Scientist: The surface this binder covers on the DUF488 domain-containing protein from the Terrabacteria group mixes leucine, tryptophan and proline side chains with charged arginines.

The target sequence is: MSILDVQTKRVYEPPGPEDGKRILVDRLWPRGPAKEKAHLDAWMREAAPSPQLCTWFSHKPERFQEFRISYLKELAENPIKHEHVEQLYREATKGRVTLLYAAKHPTCNHAVVLEEAIRNLRP

The starting 68-residue minibinder is: SFLAAFARILREEGGHLSAMITEYFTIPALQHAEAGDPEAQEEFLREVREQIAIVRDWDEEQARRRAQ

Modelled complex:
Amino acid sequence: MSILDVQTKRVYEPPGPEDGKRILVDRLWPRGPAKEKAHLDAWMREAAPSPQLCTWFSHKPERFQEFRISYLKELAENPIKHEHVEQLYREATKGRVTLLYAAKHPTCNHAVVLEEAIRNLRP
Amino acid sequence: SFLAAFARILREEGGHLSAMITEYFTIPALQHAEAGDPEAQEEFLREVREQIAIVRDWDEEQARRRAQ
Repeated sequence: MSILDVQTKRVYEPPGPEDGKRILVDRLWPRGPAKEKAHLDAWMREAAPSPQLCTWFSHKPERFQEFRISYLKELAENPIKHEHVEQLYREATKGRVTLLYAAKHPTCNHAVVLEEAIRNLRP
Repeated sequence: SFLAAFARILREEGGHLSAMITEYFTIPALQHAEAGDPEAQEEFLREVREQIAIVRDWDEEQARRRAQ
């Protein structure tokens, strides 16, 4: 049984050594933080939800459950997205991985769904 | 026109990133920006160019690191 160390954190919160490997999972660079201020170890923009799914969701909490189902399907079926989930899983067995995101809602966002996909990759 | 300017940015600056940019800036997003005033249109186009530049710079840095 692998011990997974993965969490989500808003990209605008101060970085710290407790974050471990800092991976941005938004498709576009967030407004505000300069590249050097974000202290990113990686940017996995292709793991983010499709632009069409993001536009439809529009961060509306009432759409989150359908968004979650659709995004989990993208992560499982799109070969590039699935490869990123496997990579994130492997990193999370080696040390803490912090998935960084710009969205304001702390629980109804894509980074939380991506974390779920990582945790469920090898149940 | 606004749409012509967007198309020109993709053609002249997008390169291999054009598909990513057109996927993110969908027809509804373009229509919304097109309906805005000239300042909103210029801000939208500036954001497109900034994203292209940031992604290009990131990709070039990653390629440089992999080559070492």

How do they meet?

Colleague: Through the binder's second and third helices, which lie mostly against target loops. Every structure and binding outcome here is computed, not measured.

Scientist: Does W58F, in helix 3, make a stronger or weaker binder than the start?

Colleague: A weaker one, by prediction. Binder Trp58 rests against target Lys35, Leu40, Ala42 and Trp43, whereas the variant cannot be placed reliably. The smaller ring may cover too little of that patch.

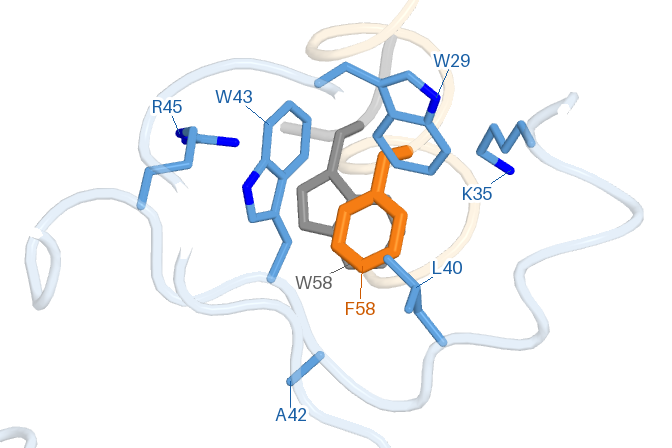
W58F, with the old side chain gray, the new one orange, and target residues including Leu40, Ala42 and Trp43 blue. Throughout, dashed lines are the polar contacts of just the one model drawn; a bond that most other predictions lack is treated as absent in the text.

Scientist: Does D57E, next door, improve affinity?

Colleague: No, predicted affinity is steady. Binder Asp57 only grazes target Lys35, and the longer glutamate finds no lasting partner. The start remains our baseline, the best design so far.

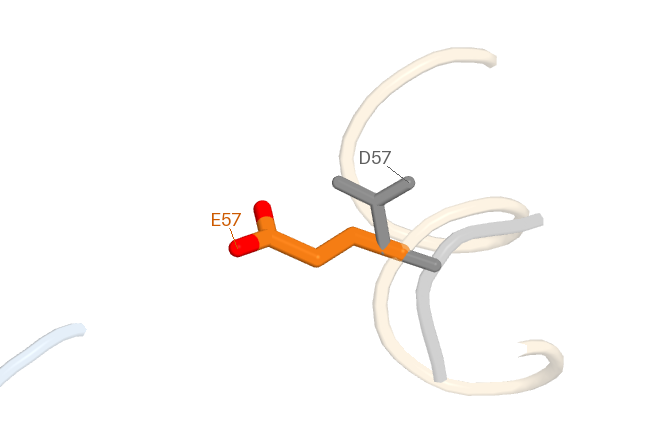
D57E, with no target residue near enough to draw.

Scientist: Up, down or flat: binding after Y24K, Q51Y and V55W?

Colleague: Down, in the model. Originally, binder Tyr24 touches target Leu28, binder Gln51 hydrogen-bonds to the backbone of target Trp29, and binder Val55 meets target Trp43. The variant has no dependable arrangement, and the three effects cannot be separated.

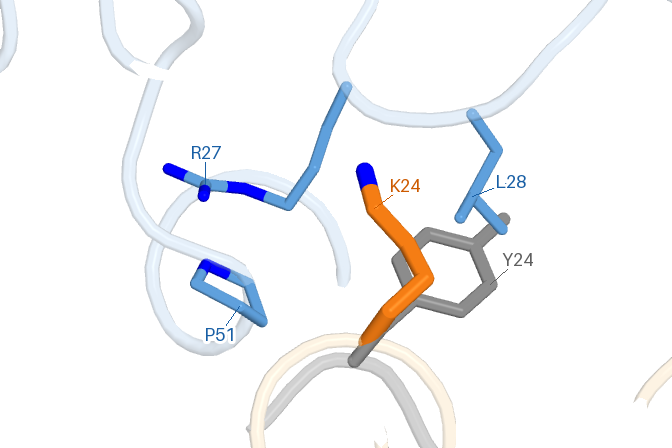
Y24K overlaid on the earlier pose, beside target Arg27, Leu28 and Pro51.

Scientist: What is the expected outcome of E23F, Q51V and V55Q?

Colleague: Likely greatly impaired binding. Binder Glu23 lies against target Pro51 beforehand, but no convincing complex emerges afterward. Valine cannot supply Gln51's side-chain hydrogen bond, and glutamine makes binder position 55 more polar, though neither is established as the cause.

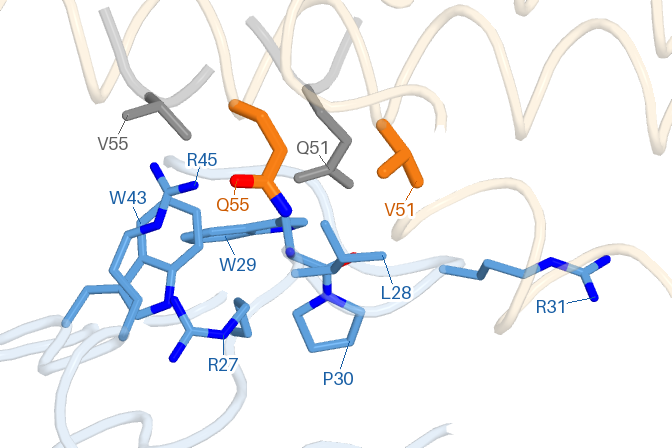
V55Q and Q51V, with target residues including Leu28, Trp29 and Trp43.

Scientist: Would D59Q help or hurt?

Colleague: Hurt, according to the prediction. Binder Asp59, in helix 3, forms a salt bridge with target Arg45. With neutral glutamine the binder's placement becomes uncertain, suggesting that the charge pair helps hold this helix.

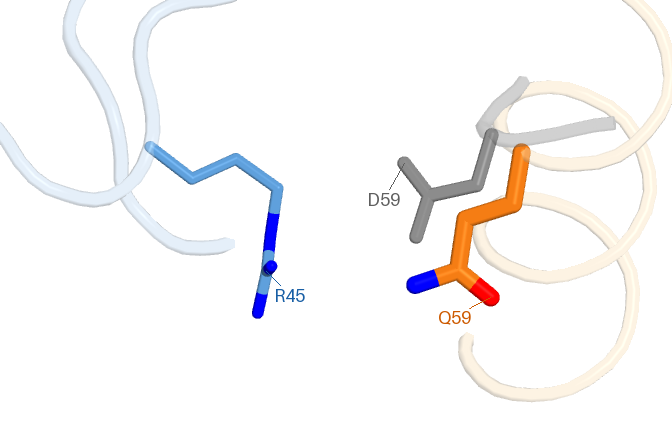
D59Q beside target Arg45.

Scientist: Is the Y24W, Q51L and V55T variant stronger or weaker?

Colleague: Neither; it is predicted to bind equivalently and is not kept. Binder Trp24 reaches beyond target Leu28 to Arg27, Pro51 and Cys54. Binder Leu51 still meets target Leu28 and Trp29, without the hydrogen bond. Target Trp43 touches binder Thr55 but loses binder Ile54. Gains and losses may cancel.

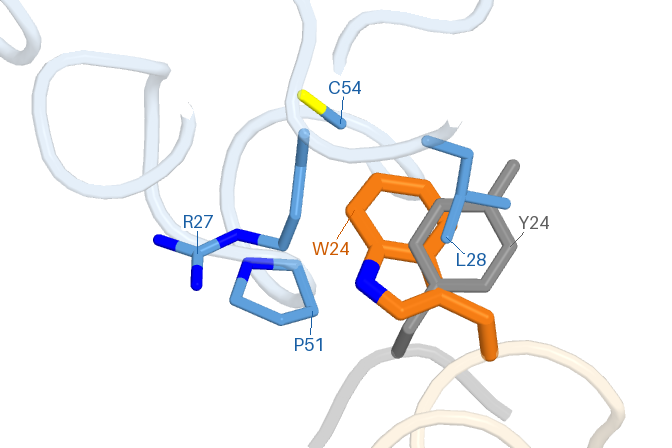
Y24W with target Arg27, Leu28, Pro51 and Cys54.

Scientist: Tell me whether I21T, in helix 2, improves affinity.

Colleague: Yes, predicted affinity improves greatly. Binder Ile21 has no stable partner, whereas threonine hydrogen-bonds to target Arg27 and Glu46. A small hydroxyl-bearing side chain apparently suits this charged spot. Binder Ser18 also gains a hydrogen bond to target Glu46, while binder Met20 and Tyr24 pick up target Pro51 and Cys54, respectively. This becomes the baseline.

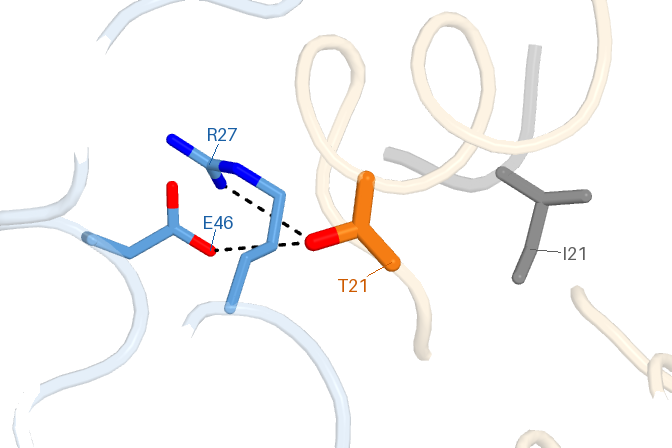
I21T with target Arg27 and Glu46.

Scientist: Is binding up, down or flat after Q51E?

Colleague: Down, as computed. Binder Glu51 keeps the backbone hydrogen bond to target Trp29 but stops packing against it. It gains a salt bridge to target Arg31 as binder Glu47 loses its own, so the added charge may merely compete for a partner. Binder Ile27 also leaves target Pro51.

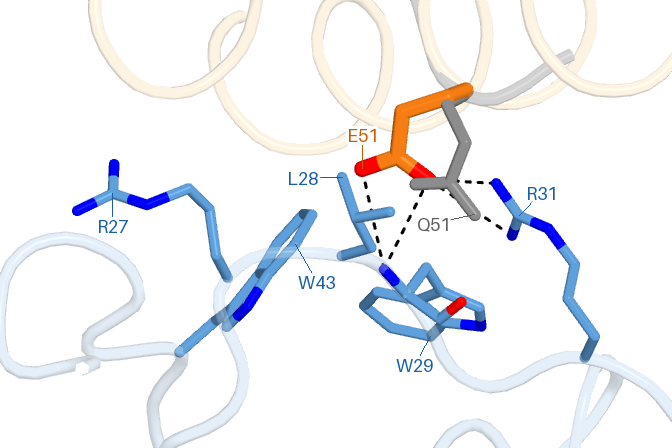
Q51E with target residues including Leu28, Trp29 and Arg31.

Scientist: What should I expect from I27T, Q51D and W58F?

Colleague: Likely much weaker binding. In the baseline, binder Ile27 covers target Pro51 and Thr55, while binder Gln51 and Trp58 both touch target Trp29. All three side chains shrink, and no trustworthy pose remains. W58F is unfavorable alone, but its share here is unknown.

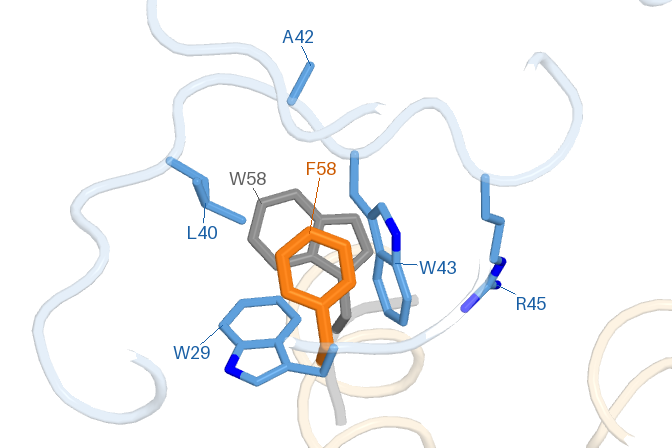
W58F with target residues including Trp29, Leu40, Ala42 and Trp43.

Scientist: Would M20E, I27W and V55E help or hurt?

Colleague: Hurt, the model says. Binder Glu20 adds salt bridges to target Arg27 and Lys81, though it approaches the target's negative Glu46. Binder Glu55 pairs with target Arg45, and binder Trp27 keeps target Thr55 but loses Pro51. New salt bridges evidently do not guarantee a better design.

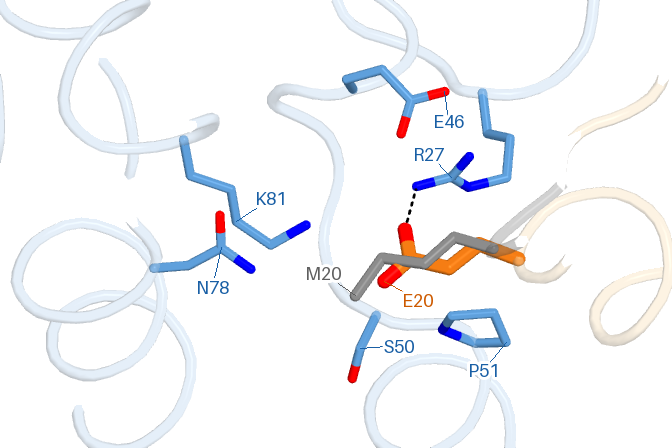
M20E with target residues including Arg27, Glu46 and Lys81.

Scientist: Stronger or weaker with S18A, E23K and E47Q?

Colleague: Far weaker, by prediction. Binder Ser18, in a loop, loses its hydrogen bond to target Glu46, binder position 23 loses one to target Gln52, and binder position 47 gives up its salt bridge to target Arg31. The binder shifts, and its Met20 and Thr21 lose contacts too. This step removes too many polar links to single one out.

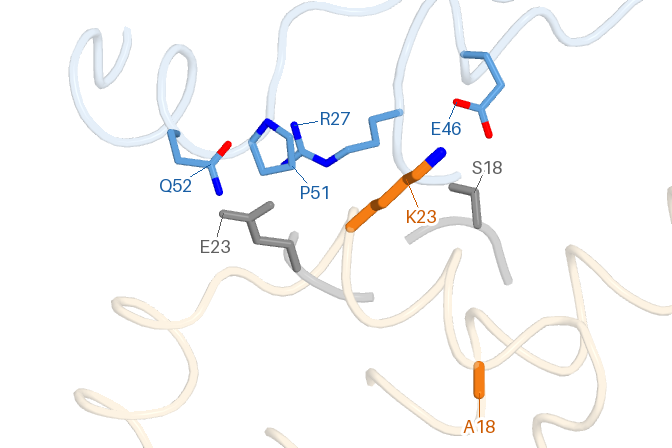
E23K and S18A with target Arg27, Glu46, Pro51 and Gln52.

Scientist: Does I27M improve affinity?

Colleague: No, predicted affinity drops. Methionine meets target Gln52 instead of Pro51 and Thr55. Despite some new contacts elsewhere, binder Thr21 loses its hydrogen bond to target Arg27. Branched isoleucine may seat helix 2 better than a flexible chain does.

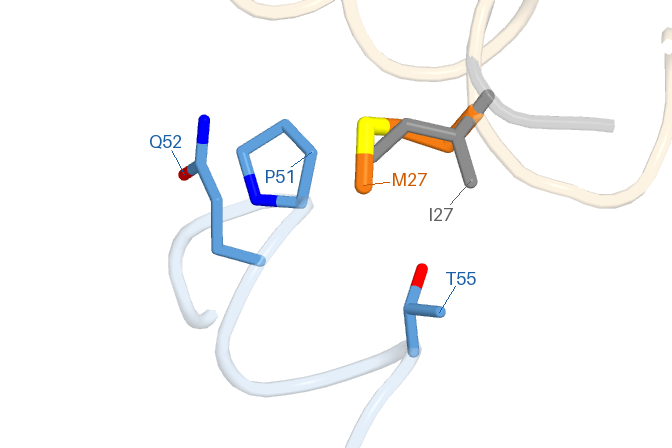
I27M with target Pro51, Gln52 and Thr55.

Scientist: Up, down or flat for M20E alone?

Colleague: Up, in the prediction, and it joins the baseline. Binder Glu20 retains methionine's packing against target Arg27 and Pro51, adds Ser50, and forms salt bridges with Arg27 and Lys81. Those attractions seem to outweigh repulsion from target Glu46. The earlier setback with M20E therefore probably involves I27W, V55E or both.

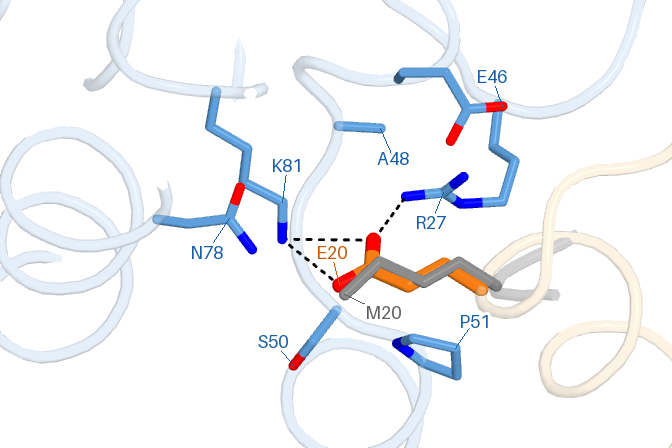
M20E with target residues including Arg27, Glu46, Ser50, Pro51 and Lys81.

Scientist: Give me the expected outcome of E12D, P28R and V55I.

Colleague: Likely improved, and all three carry forward. Binder position 12, in helix 1, still has no lasting target contact, and binder Arg28 only brushes target Leu28. Binder Ile55, like valine, lies against target Trp43 and Arg45, perhaps filling the space better. Binder Tyr24 trades target Cys54 for Thr55, while binder Thr21 keeps only its hydrogen bond to target Arg27. The contacts do not clearly explain the gain.

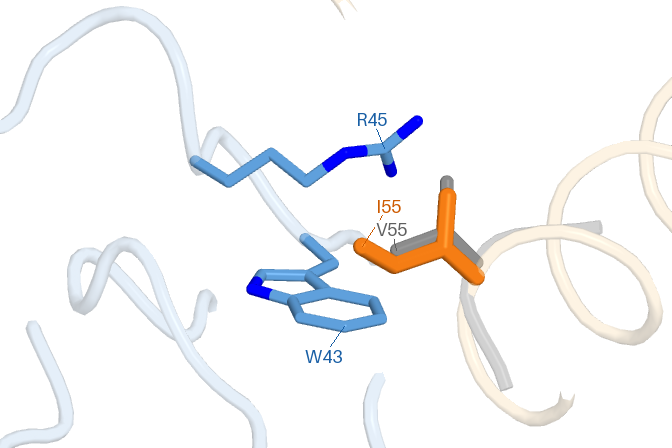
V55I with target Trp43 and Arg45.

Scientist: Do T21E, Y24F and I52L make a stronger or weaker binder?

Colleague: A weaker one, as modelled. Binder position 21 swaps its hydrogen bond to target Arg27 for a salt bridge with Arg45, and binder Ser18 lets go of target Glu46. Binder Phe24 loses target Thr55, while binder position 52 has no steady target partner either way.

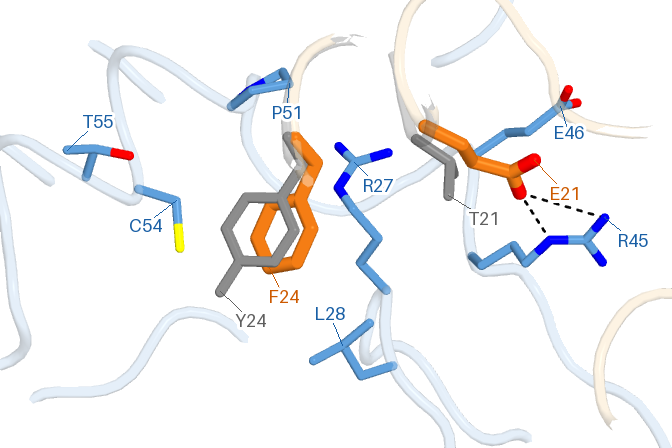
Y24F and T21E with target residues including Arg27, Arg45, Glu46 and Thr55.

Scientist: Does Y24F by itself improve affinity?

Colleague: No, computed affinity holds steady, so tyrosine stays. The ring still meets target Arg27, Leu28 and Pro51, though not Thr55, and binder Thr21 regains its bond to target Glu46. The tyrosine hydroxyl appears dispensable, which points toward T21E or I52L in the previous step.

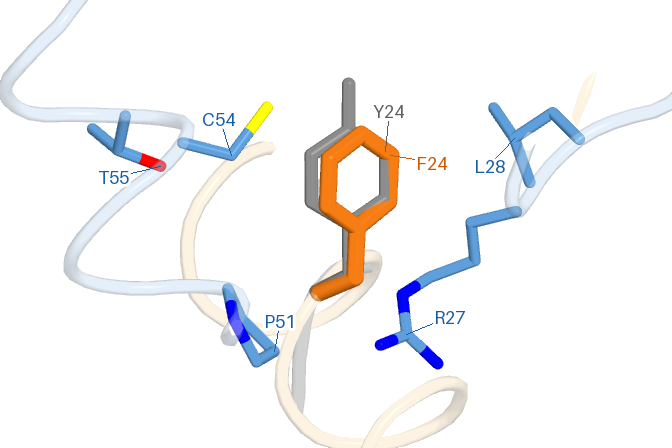
Y24F with target residues including Arg27, Leu28, Pro51 and Thr55.

Scientist: Up, down or flat after E23F, I27V and I55V?

Colleague: Down, by prediction. Binder Phe23 meets target Gln52 instead of Pro51, and the shorter binder Val27 loses isoleucine's hold on target Pro51, Gln52 and Thr55. Binder Tyr24 also sheds contacts, while binder Val55 keeps the same partners. Looser packing along helix 2 is a plausible cause.

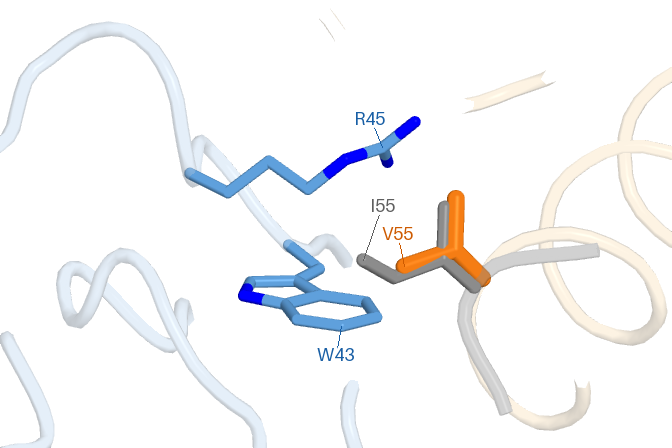
I55V with target Trp43 and Arg45.

Scientist: Would T21M, I55T and E61R help or hurt?

Colleague: They are expected to hurt. Binder Met21 touches target Arg27 without threonine's hydrogen bond, and binder Thr55 keeps target Trp43 but loses Arg45. Binder position 61 makes no lasting target contact before or after. Either loss could contribute.

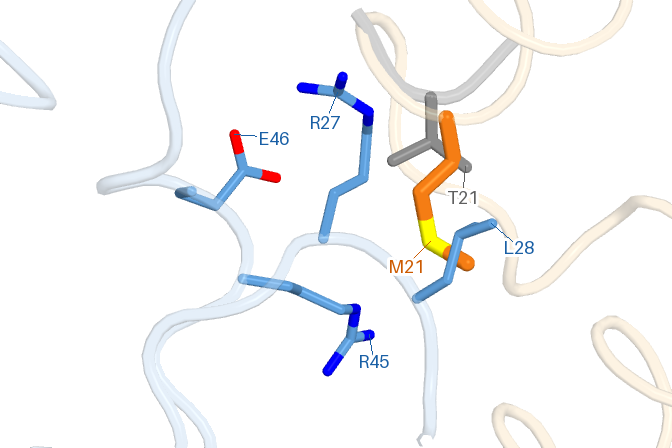
T21M with target Arg27, Leu28, Arg45 and Glu46.

Scientist: Which design is best overall?

Colleague: The one carrying E12D, M20E, I21T, P28R and V55I. It is predicted to bind far better than the start, with a confidently modelled interface.

Its sequence is: SFLAAFARILRDEGGHLSAETTEYFTIRALQHAEAGDPEAQEEFLREVREQIAIIRDWDEEQARRRAQ

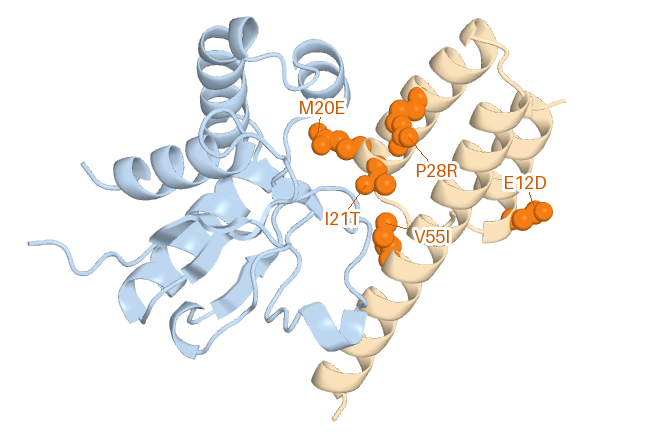
The final complex, with the target pale blue, the binder pale orange, and side chains that differ from the start as orange spheres.

Scientist: What does this target want from a binder?

Colleague: Around helix 2, the predictions favor binder Glu20 pairing with target Arg27 and Lys81, and the binder's small, polar Thr21 and Ser18 hydrogen-bonding to target Arg27 and Glu46. They also favor an aromatic ring at binder position 24 over target Leu28 and Pro51, and isoleucine at 27 against target Pro51 and Thr55.

On helix 3, they favor binder Ile54, Ile55 and the large Trp58 covering the patch around target Trp29 and Trp43, with neutral binder Gln51 reaching the Trp29 backbone. Acids flank that patch: binder Glu43 and Glu47 pair with target Arg31, and binder Asp59 with target Arg45.

The single substitutions argue against shrinking the binder's Trp58, neutralizing Asp59, making position 51 acidic or replacing Ile27 with methionine. Added charge seems to suit this target best when existing packing and salt bridges survive.